The target is a conserved protein associated with acetyl-CoA C-acyltransferase, from the TACK group.

Target sequence: MVLPSVAYWRAKRNYYRMVGSTCRSCGSSFYPPVRICPRCGSRDLEATEMPQGGRIISFTTTNEVGASFRRYRPLTFGLVELDNGAVVLGQLVDFTEEELVPGARVRTVIRKLREDGTDGIIYYGFKFAPER

Starting nanobody, numbered sequentially along the chain: EVQLVESGGGLVQPGGSLRLSCAASGFTSGILSMAWFRQAPGKEREFVAESRLFLPIRYGASVVGRFTMSRDDSKNTVYLQMNSLRAEDTAVYYCAADVLIGMGLLEYYWGQGTLVTVSS

Co-folded model of the target and the binder:
């Protein structure tokens, strides 16, 4: 008796959508979506899918994972400029120490964020990996 | 504190040229972008030009081909060379910057503006 196929179809429907806003007046792009452009005040915004590629602006690595006793590995978070200029904060994953530098190319990846154990609903989100 | 100071505005005849400057100071980390916006009386603020860290300079449709933005990183200054000026270019020109103020934090700053009047 397995219900993972239903939970899988729900997760697949939400799979791989990073939709933000692009202002038609000034051309600036934002994620998450906005209703008013924070740059020029225009309400003429269109929903646009964010590019999958970008570059690291800055990052920090933390060892503050002691509350999660099974995870003593460092977490790395980065501010990423996507190829359309949108700036997104997210976790950097799969980087070697040598790859993790400002200006490094990244791609968006989908990772499991949480699984509700009783009904099997899987929640996915975006992280950033090196573009190899 | 982060400050942006525009200069170079003034009165100019149609067909003339003017160069605006914007000097940034007071930041402790990096500047991700610098931009020019303008606002004419009774109109909404209009995008003019933007220089971002990893991307080409981009221009508003109404000024492309006539205006050129440039940077002098040694002075933390951007310039806007405005050529072939028209009456419709009359506006207050504002400098703006997206400044990294900590890990994962950006804040957008505006200058006080400089007036450009294109008139016979």
């Amino acid at each position: 008796m397995v219900l993972p196929s239903v939970a899988y179809w729900r997760a697949k429907r939400n799979y791989y959508r990073m939709v933000g806003s692009t202002c038609r007046s000034c051309g600036s792009s934002f994620y998450p979506p906005v209703r008013i452009c924070p740059r020029c005040g225009s309400r003429d915004l269109e929903a646009t899918e964010m590019p999958q590629g970008g570059r690291i602006i800055s990052f920090t690595t933390t060892n503050e994972v002691g509350a999660s006793f099974r995870r003593y590995r460092p977490l790395t978070f980065g501010l990423v400029e996507l190829d359309n200029g949108a700036v997104v904060l997210g976790q950097l994953v799969d980087f070697t120490e040598e790859e993790l530098v400002p200006g490094a190319r990244v791609r968006t990846v989908i990772r499991k964020l949480r699984e509700d154990g009783t009904d099997g609903i899987i929640y996915y989100g975006f992280k950033f990996a090196p573009e190899r | 504190e982060v400050q942006l100071v525009e200069s170079g505005g003034g009165l100019v005849q149609p067909g003339g040229s003017l160069r605006l400057s914007c000097a940034a100071s007071g930041f402790t980390s990096g500047i991700l972008s610098m931009a020019w916006f303008r606002q004419a009386p009774g109109k909404e603020r209009e995008f003019v030009a933007e220089s971002r860290l990893f991307l080409p300079i981009r221009y508003g449709a109404s000024v492309v081909g006539r205006f050129t933005m440039s940077r002098d990183d040694s002075k933390n200054t951007v310039y806007l060379q405005m050529n072939s000026l028209r009456a419709e270019d009359t506006a207050v020109y504002y400098c703006a910057a997206d400044v990294l103020i900590g890990m994962g934090l950006l804040e957008y700053y505006w200058g006080q503006g400089t007036l450009v009047t294109v008139s016979s």

Every structure and outcome here reflects a computed view of the interface, and none is a laboratory measurement.

Swapping in R58I is predicted to leave the nanobody a far weaker binder. In the starting design, which is the first template, CDR2 residue Arg58 lies against target Gly27 and hydrogen-bonds to Ser28 and the backbone of Cys26. An isoleucine side chain cannot make such bonds, which may be why the design has no reliably modelled binding mode.

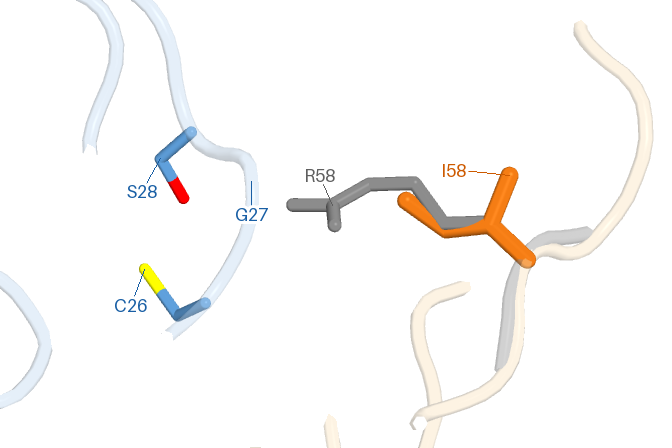
R58I is overlaid on the template's pose, with the old side chain in gray, the new one in orange and target Cys26, Gly27 and Ser28 in blue. Throughout, dashed lines are the polar contacts of just the one model drawn; the discussion ignores those that don't recur across predictions.

In the modelled complex, F54Y is an affinity-enhancing mutation, and this design becomes the template. Like Phe54 before it, Tyr54 in CDR2 rests against target Arg55, Ile56, Ile57, Glu81 and Gly103, and its backbone hydrogen-bonds to Glu81. It also adds hydrogen bonds to the backbones of target Ile56 and Gly103. The gain probably comes from the hydroxyl finding polar partners while the ring keeps its packing.

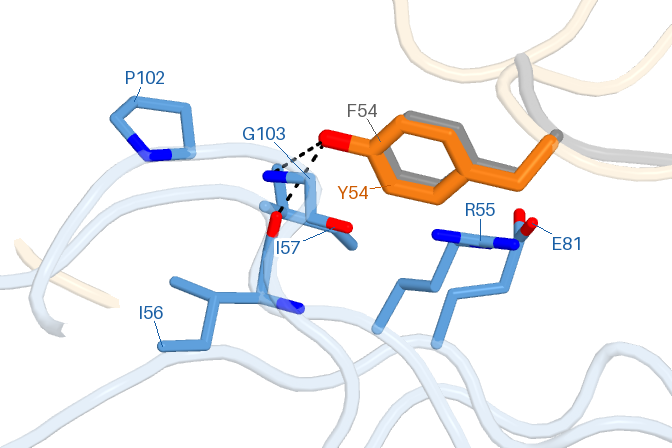
F54Y is shown among target Arg55, Ile56, Ile57, Glu81, Pro102 and Gly103.

Predicted affinity following G104P turns out much lower. Gly104 in CDR3 only grazes target Leu79 and Leu89, yet the proline design cannot be placed on the target with confidence. Such light contacts do not explain the loss. The loop may need a backbone shape that glycine allows and proline forbids.

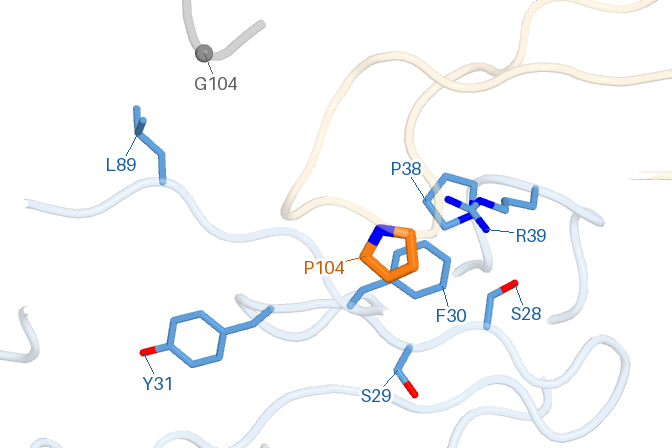
G104P is overlaid on the template's pose, with target Ser28 to Tyr31, Pro38, Arg39 and Leu89.

Computed against the template, R58K is strongly negative for binding. Lys58 hydrogen-bonds to the backbone of target Gly27, but the arginine's bonds to Cys26 and Ser28 are gone. Positive charge alone seems insufficient: this target loop appears to suit the broad guanidinium group, which donates hydrogen bonds in several directions.

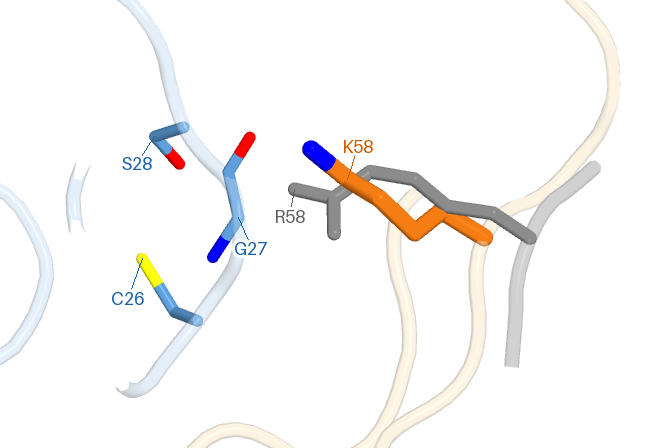
R58K is shown beside target Cys26, Gly27 and Ser28.

Y54D is a probable impairment, and a large one, with no dependable pose predicted. Aspartate lacks the ring that Tyr54 lays against target Arg55 to Ile57, and is likely too short to replace the hydroxyl's bonds. It would also bring a negative charge close to target Glu81.

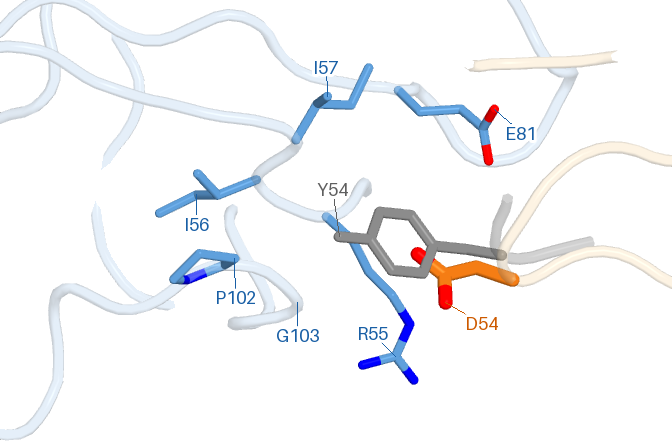
Y54D is overlaid on the template's pose among target Arg55 to Ile57, Glu81, Pro102 and Gly103.

Introducing D98T is expected to make the nanobody a much weaker binder. Asp98 in CDR3 forms a salt bridge with target Arg39, whereas the neutral threonine hardly reaches that residue. The binder also shifts, and its Arg58 loses the hydrogen bond to target Ser28, suggesting that the salt bridge helps position the wider interface.

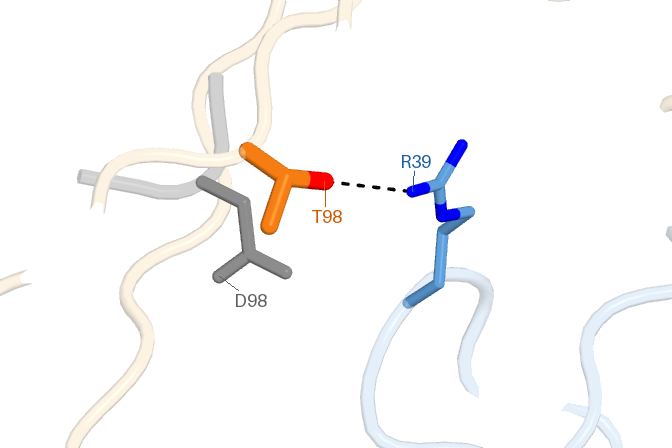
D98T is shown with target Arg39.

For the modelled complex, Y108S is an affinity-reducing mutation. Tyr108 in CDR3 leans on target Arg39, while the small serine keeps no consistent contact. New packing appears elsewhere, with binder Leu100 against target Leu79 and binder Met103 against target Leu89, but apparently does not make up for the missing ring.

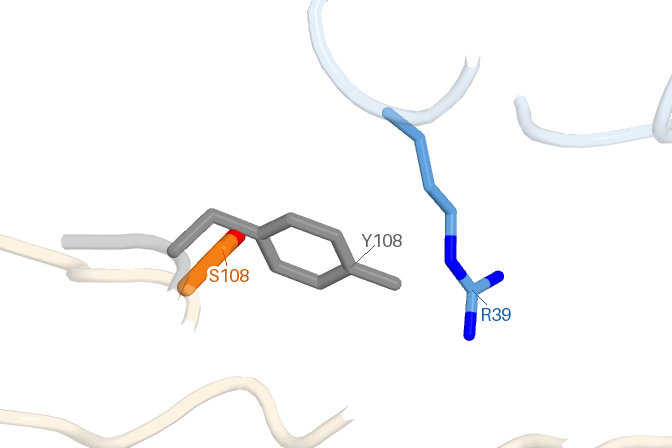
Y108S is shown next to target Arg39.

After E50D/Y54F, computed affinity is far lower, and the binder's placement is uncertain. Returning to Phe54 removes the hydroxyl that bonds to the target backbone, while Glu50 in CDR2 has no lasting target contact to lose. The starting design has a defined interface with Phe54, so the shorter Asp50 probably adds harm of its own, perhaps by disturbing the binder's loops.

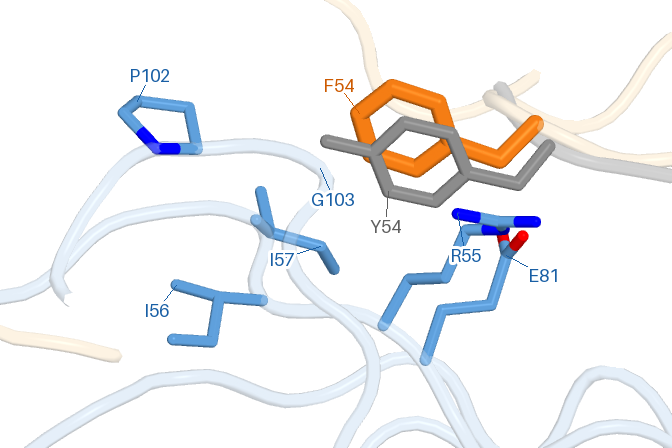
Y54F, from E50D/Y54F, is overlaid on the template's pose near target Arg55 to Ile57, Glu81, Pro102 and Gly103.

Relative to the template, L55E is computed to be strongly negative for binding. Leu55 in CDR2 sits against target Glu81 and Asp83, and the glutamate design finds no convincing pose. Repulsion from these acidic neighbours is a likely cause.

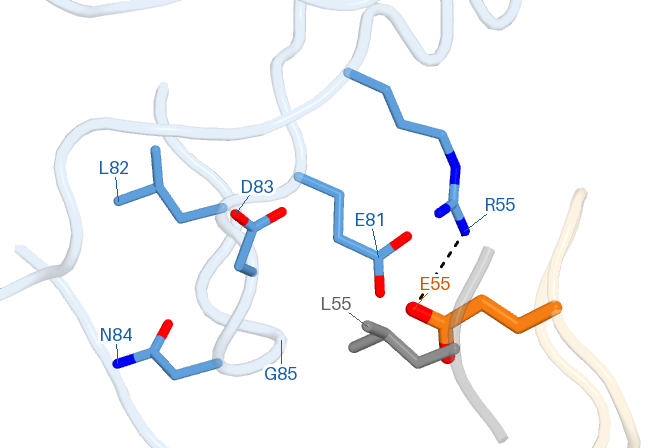
L55E is shown with target Arg55 and Glu81 to Gly85.

R58T is predicted to be a severe impairment, leaving no trustworthy binding mode. Threonine can form hydrogen bonds, but is probably too short to reach target Cys26 and Ser28 as Arg58 does. Together with the isoleucine and lysine designs, this points to a need for both arginine's length and its head group.

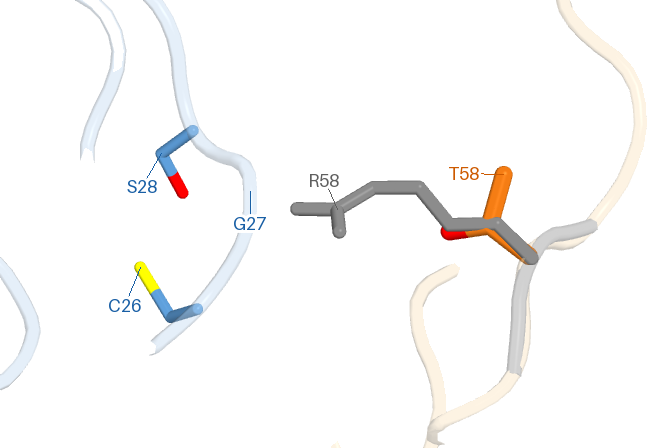
R58T is overlaid on the template's pose beside target Cys26, Gly27 and Ser28.

Swapping in E50S/R52T is predicted to give a far weaker binder, with no well-defined pose. Arg52 in CDR2 forms a salt bridge with target Glu81, and it both touches target Gly85 and hydrogen-bonds to its backbone. Threonine lacks the charge and reach for that role. Losing it is a plausible cause, but the effect cannot be separated from that of replacing binder Glu50.

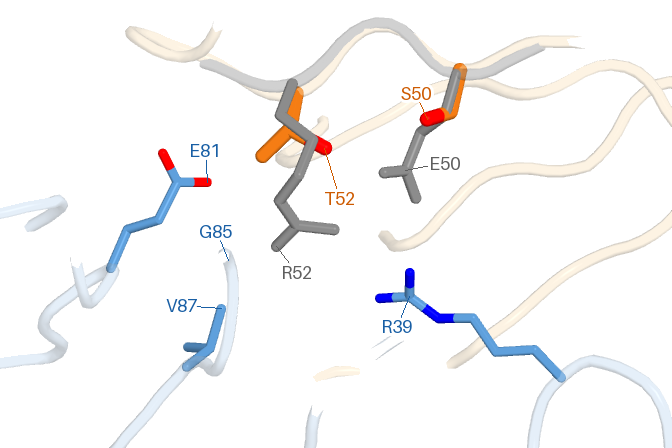
E50S/R52T is overlaid on the template's pose with target Arg39, Glu81, Gly85 and Val87.

S33R is a sharply affinity-reducing mutation in the prediction. Ser33 in CDR1 makes no persistent contact with the target, so lost contacts do not explain why the arginine design cannot be confidently placed. A long, positive side chain may crowd the interface or repel target Arg39.

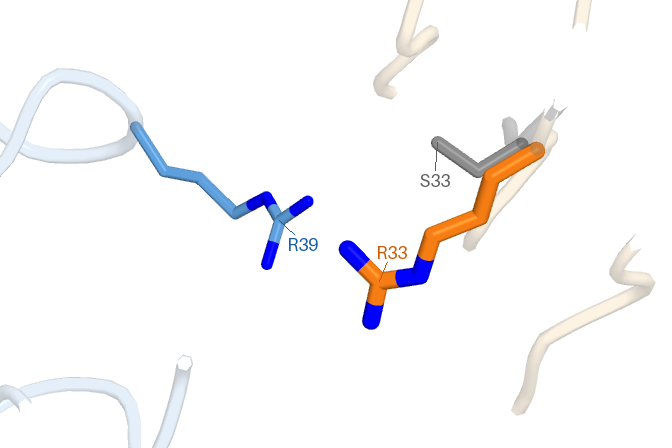
S33R is shown with target Arg39.

Modelled affinity following L53F turns out much lower. Leucine and phenylalanine at this CDR2 position both contact target Ile57, but in the new design the neighbouring binder residue Tyr54 loses its packing against target Ile56 and Glu81. The rigid ring may keep its own contact at the cost of unseating the tyrosine.

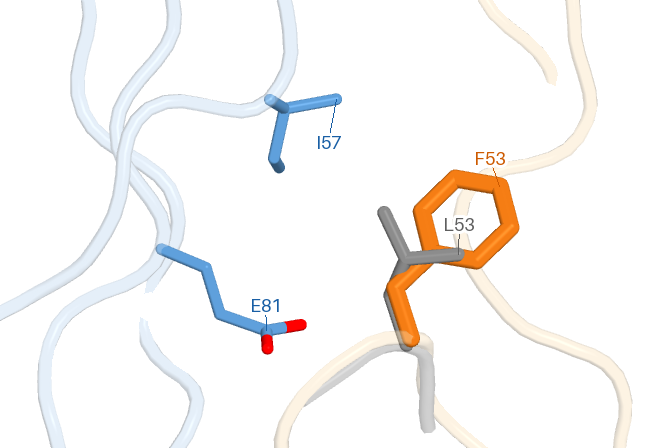
L53F is shown with target Ile57 and Glu81.

Computed against the template, M103L is about flat for binding and is not carried forward. Met103 in CDR3 rests on target Thr60, whereas leucine has no stable target contact. The methionine's contact therefore seems to contribute little.

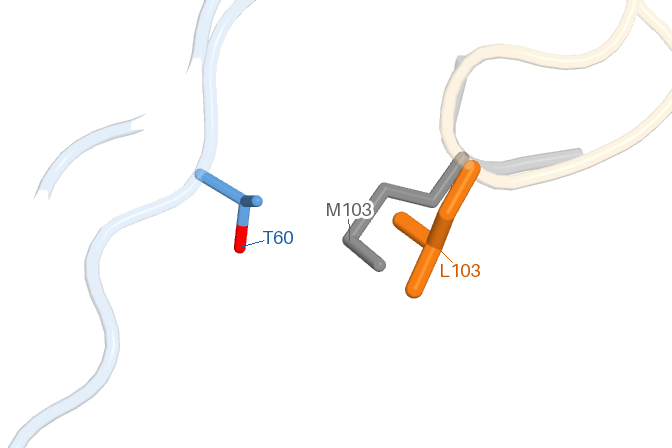
M103L is shown near target Thr60.

L53R/M103F is a probable improvement in predicted binding, and this design becomes the template. Where Met103 meets only target Thr60, Phe103 spreads across Phe59, Thr60, Phe77, Gly78 and Leu89, a largely hydrophobic strand surface well suited to an aromatic ring. Arg53 trades leucine's packing on target Ile57 for glancing contact with Ile57 and Glu81. Packing is also lost between binder Tyr54 and target Ile56, and between binder Leu55 and target Glu81. The contacts suggest a benefit from Phe103, but neither mutation is tried alone, so the gain belongs to the pair.

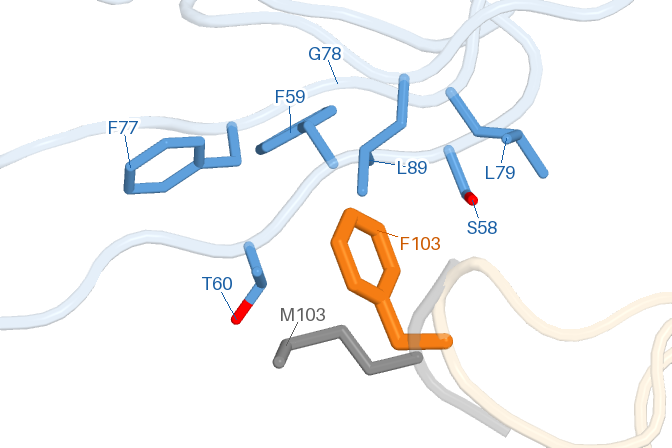
M103F, from L53R/M103F, is shown against target Ser58 to Thr60, Phe77 to Leu79 and Leu89.

Adding L100Y to this template is expected to leave it a weaker binder. Leu100 in CDR3 brushes target Ser58 and Leu79, and tyrosine keeps only the faint contact with Leu79. Elsewhere, binder Leu32 loses its packing against target Val87, binder Phe37 its packing against target Cys26, and binder Tyr54 its hydrogen bond to the backbone of target Ile56. These scattered losses suggest that the larger side chain disturbs the overall fit.

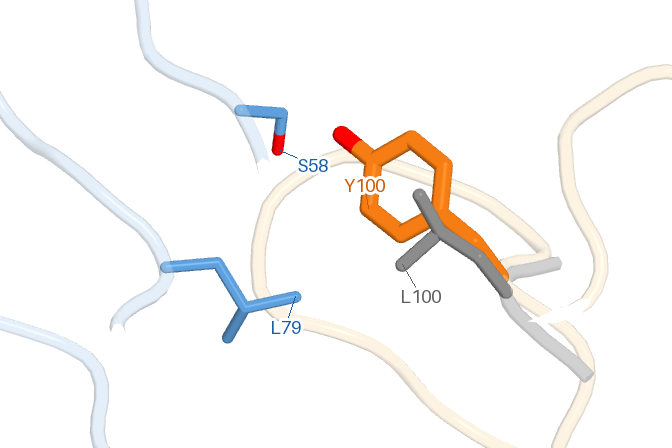
L100Y is shown with target Ser58 and Leu79.

The best design overall carries L53R/F54Y/M103F. It has a confidently modelled interface and is predicted to bind far better than the starting nanobody.

Final sequence: EVQLVESGGGLVQPGGSLRLSCAASGFTSGILSMAWFRQAPGKEREFVAESRRYLPIRYGASVVGRFTMSRDDSKNTVYLQMNSLRAEDTAVYYCAADVLIGFGLLEYYWGQGTLVTVSS

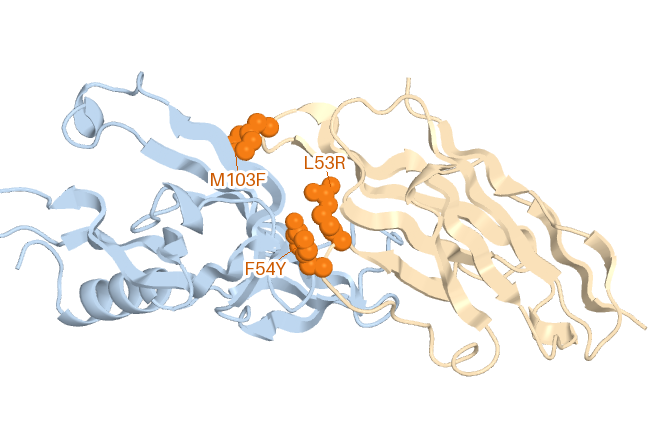
The whole final complex is shown with the target in pale blue, the binder in pale orange and the side chains changed by L53R/F54Y/M103F as orange spheres.

The predictions favor a binder that sets aromatic rings on the target's strands and holds them there with specific polar contacts. Binder position 54 does best with tyrosine, which packs around target Ile57 while bonding to the backbones of Ile56 and Gly103. Phenylalanine at 103, favored in combination with Arg53, covers the target patch around Phe59, Phe77 and Leu89. The polar anchors to keep are binder Arg58 on the target's Cys26 to Ser28 stretch, Asp98 opposite target Arg39 with the Tyr108 ring alongside, and probably Arg52 opposite target Glu81. Binder Leu32, Phe37, Phe47 and Leu106 supply further hydrophobic packing, though no mutation tests them.

The predictions disfavor shortening those anchors, replacing Arg58 even with lysine, and placing acidic side chains at binder positions 54 or 55, near target Glu81 and Asp83. They also disfavor phenylalanine at 53, tyrosine at 100, arginine at 33, proline at 104 and probably aspartate at 50, so a binder position with little or no target contact is not necessarily free to change.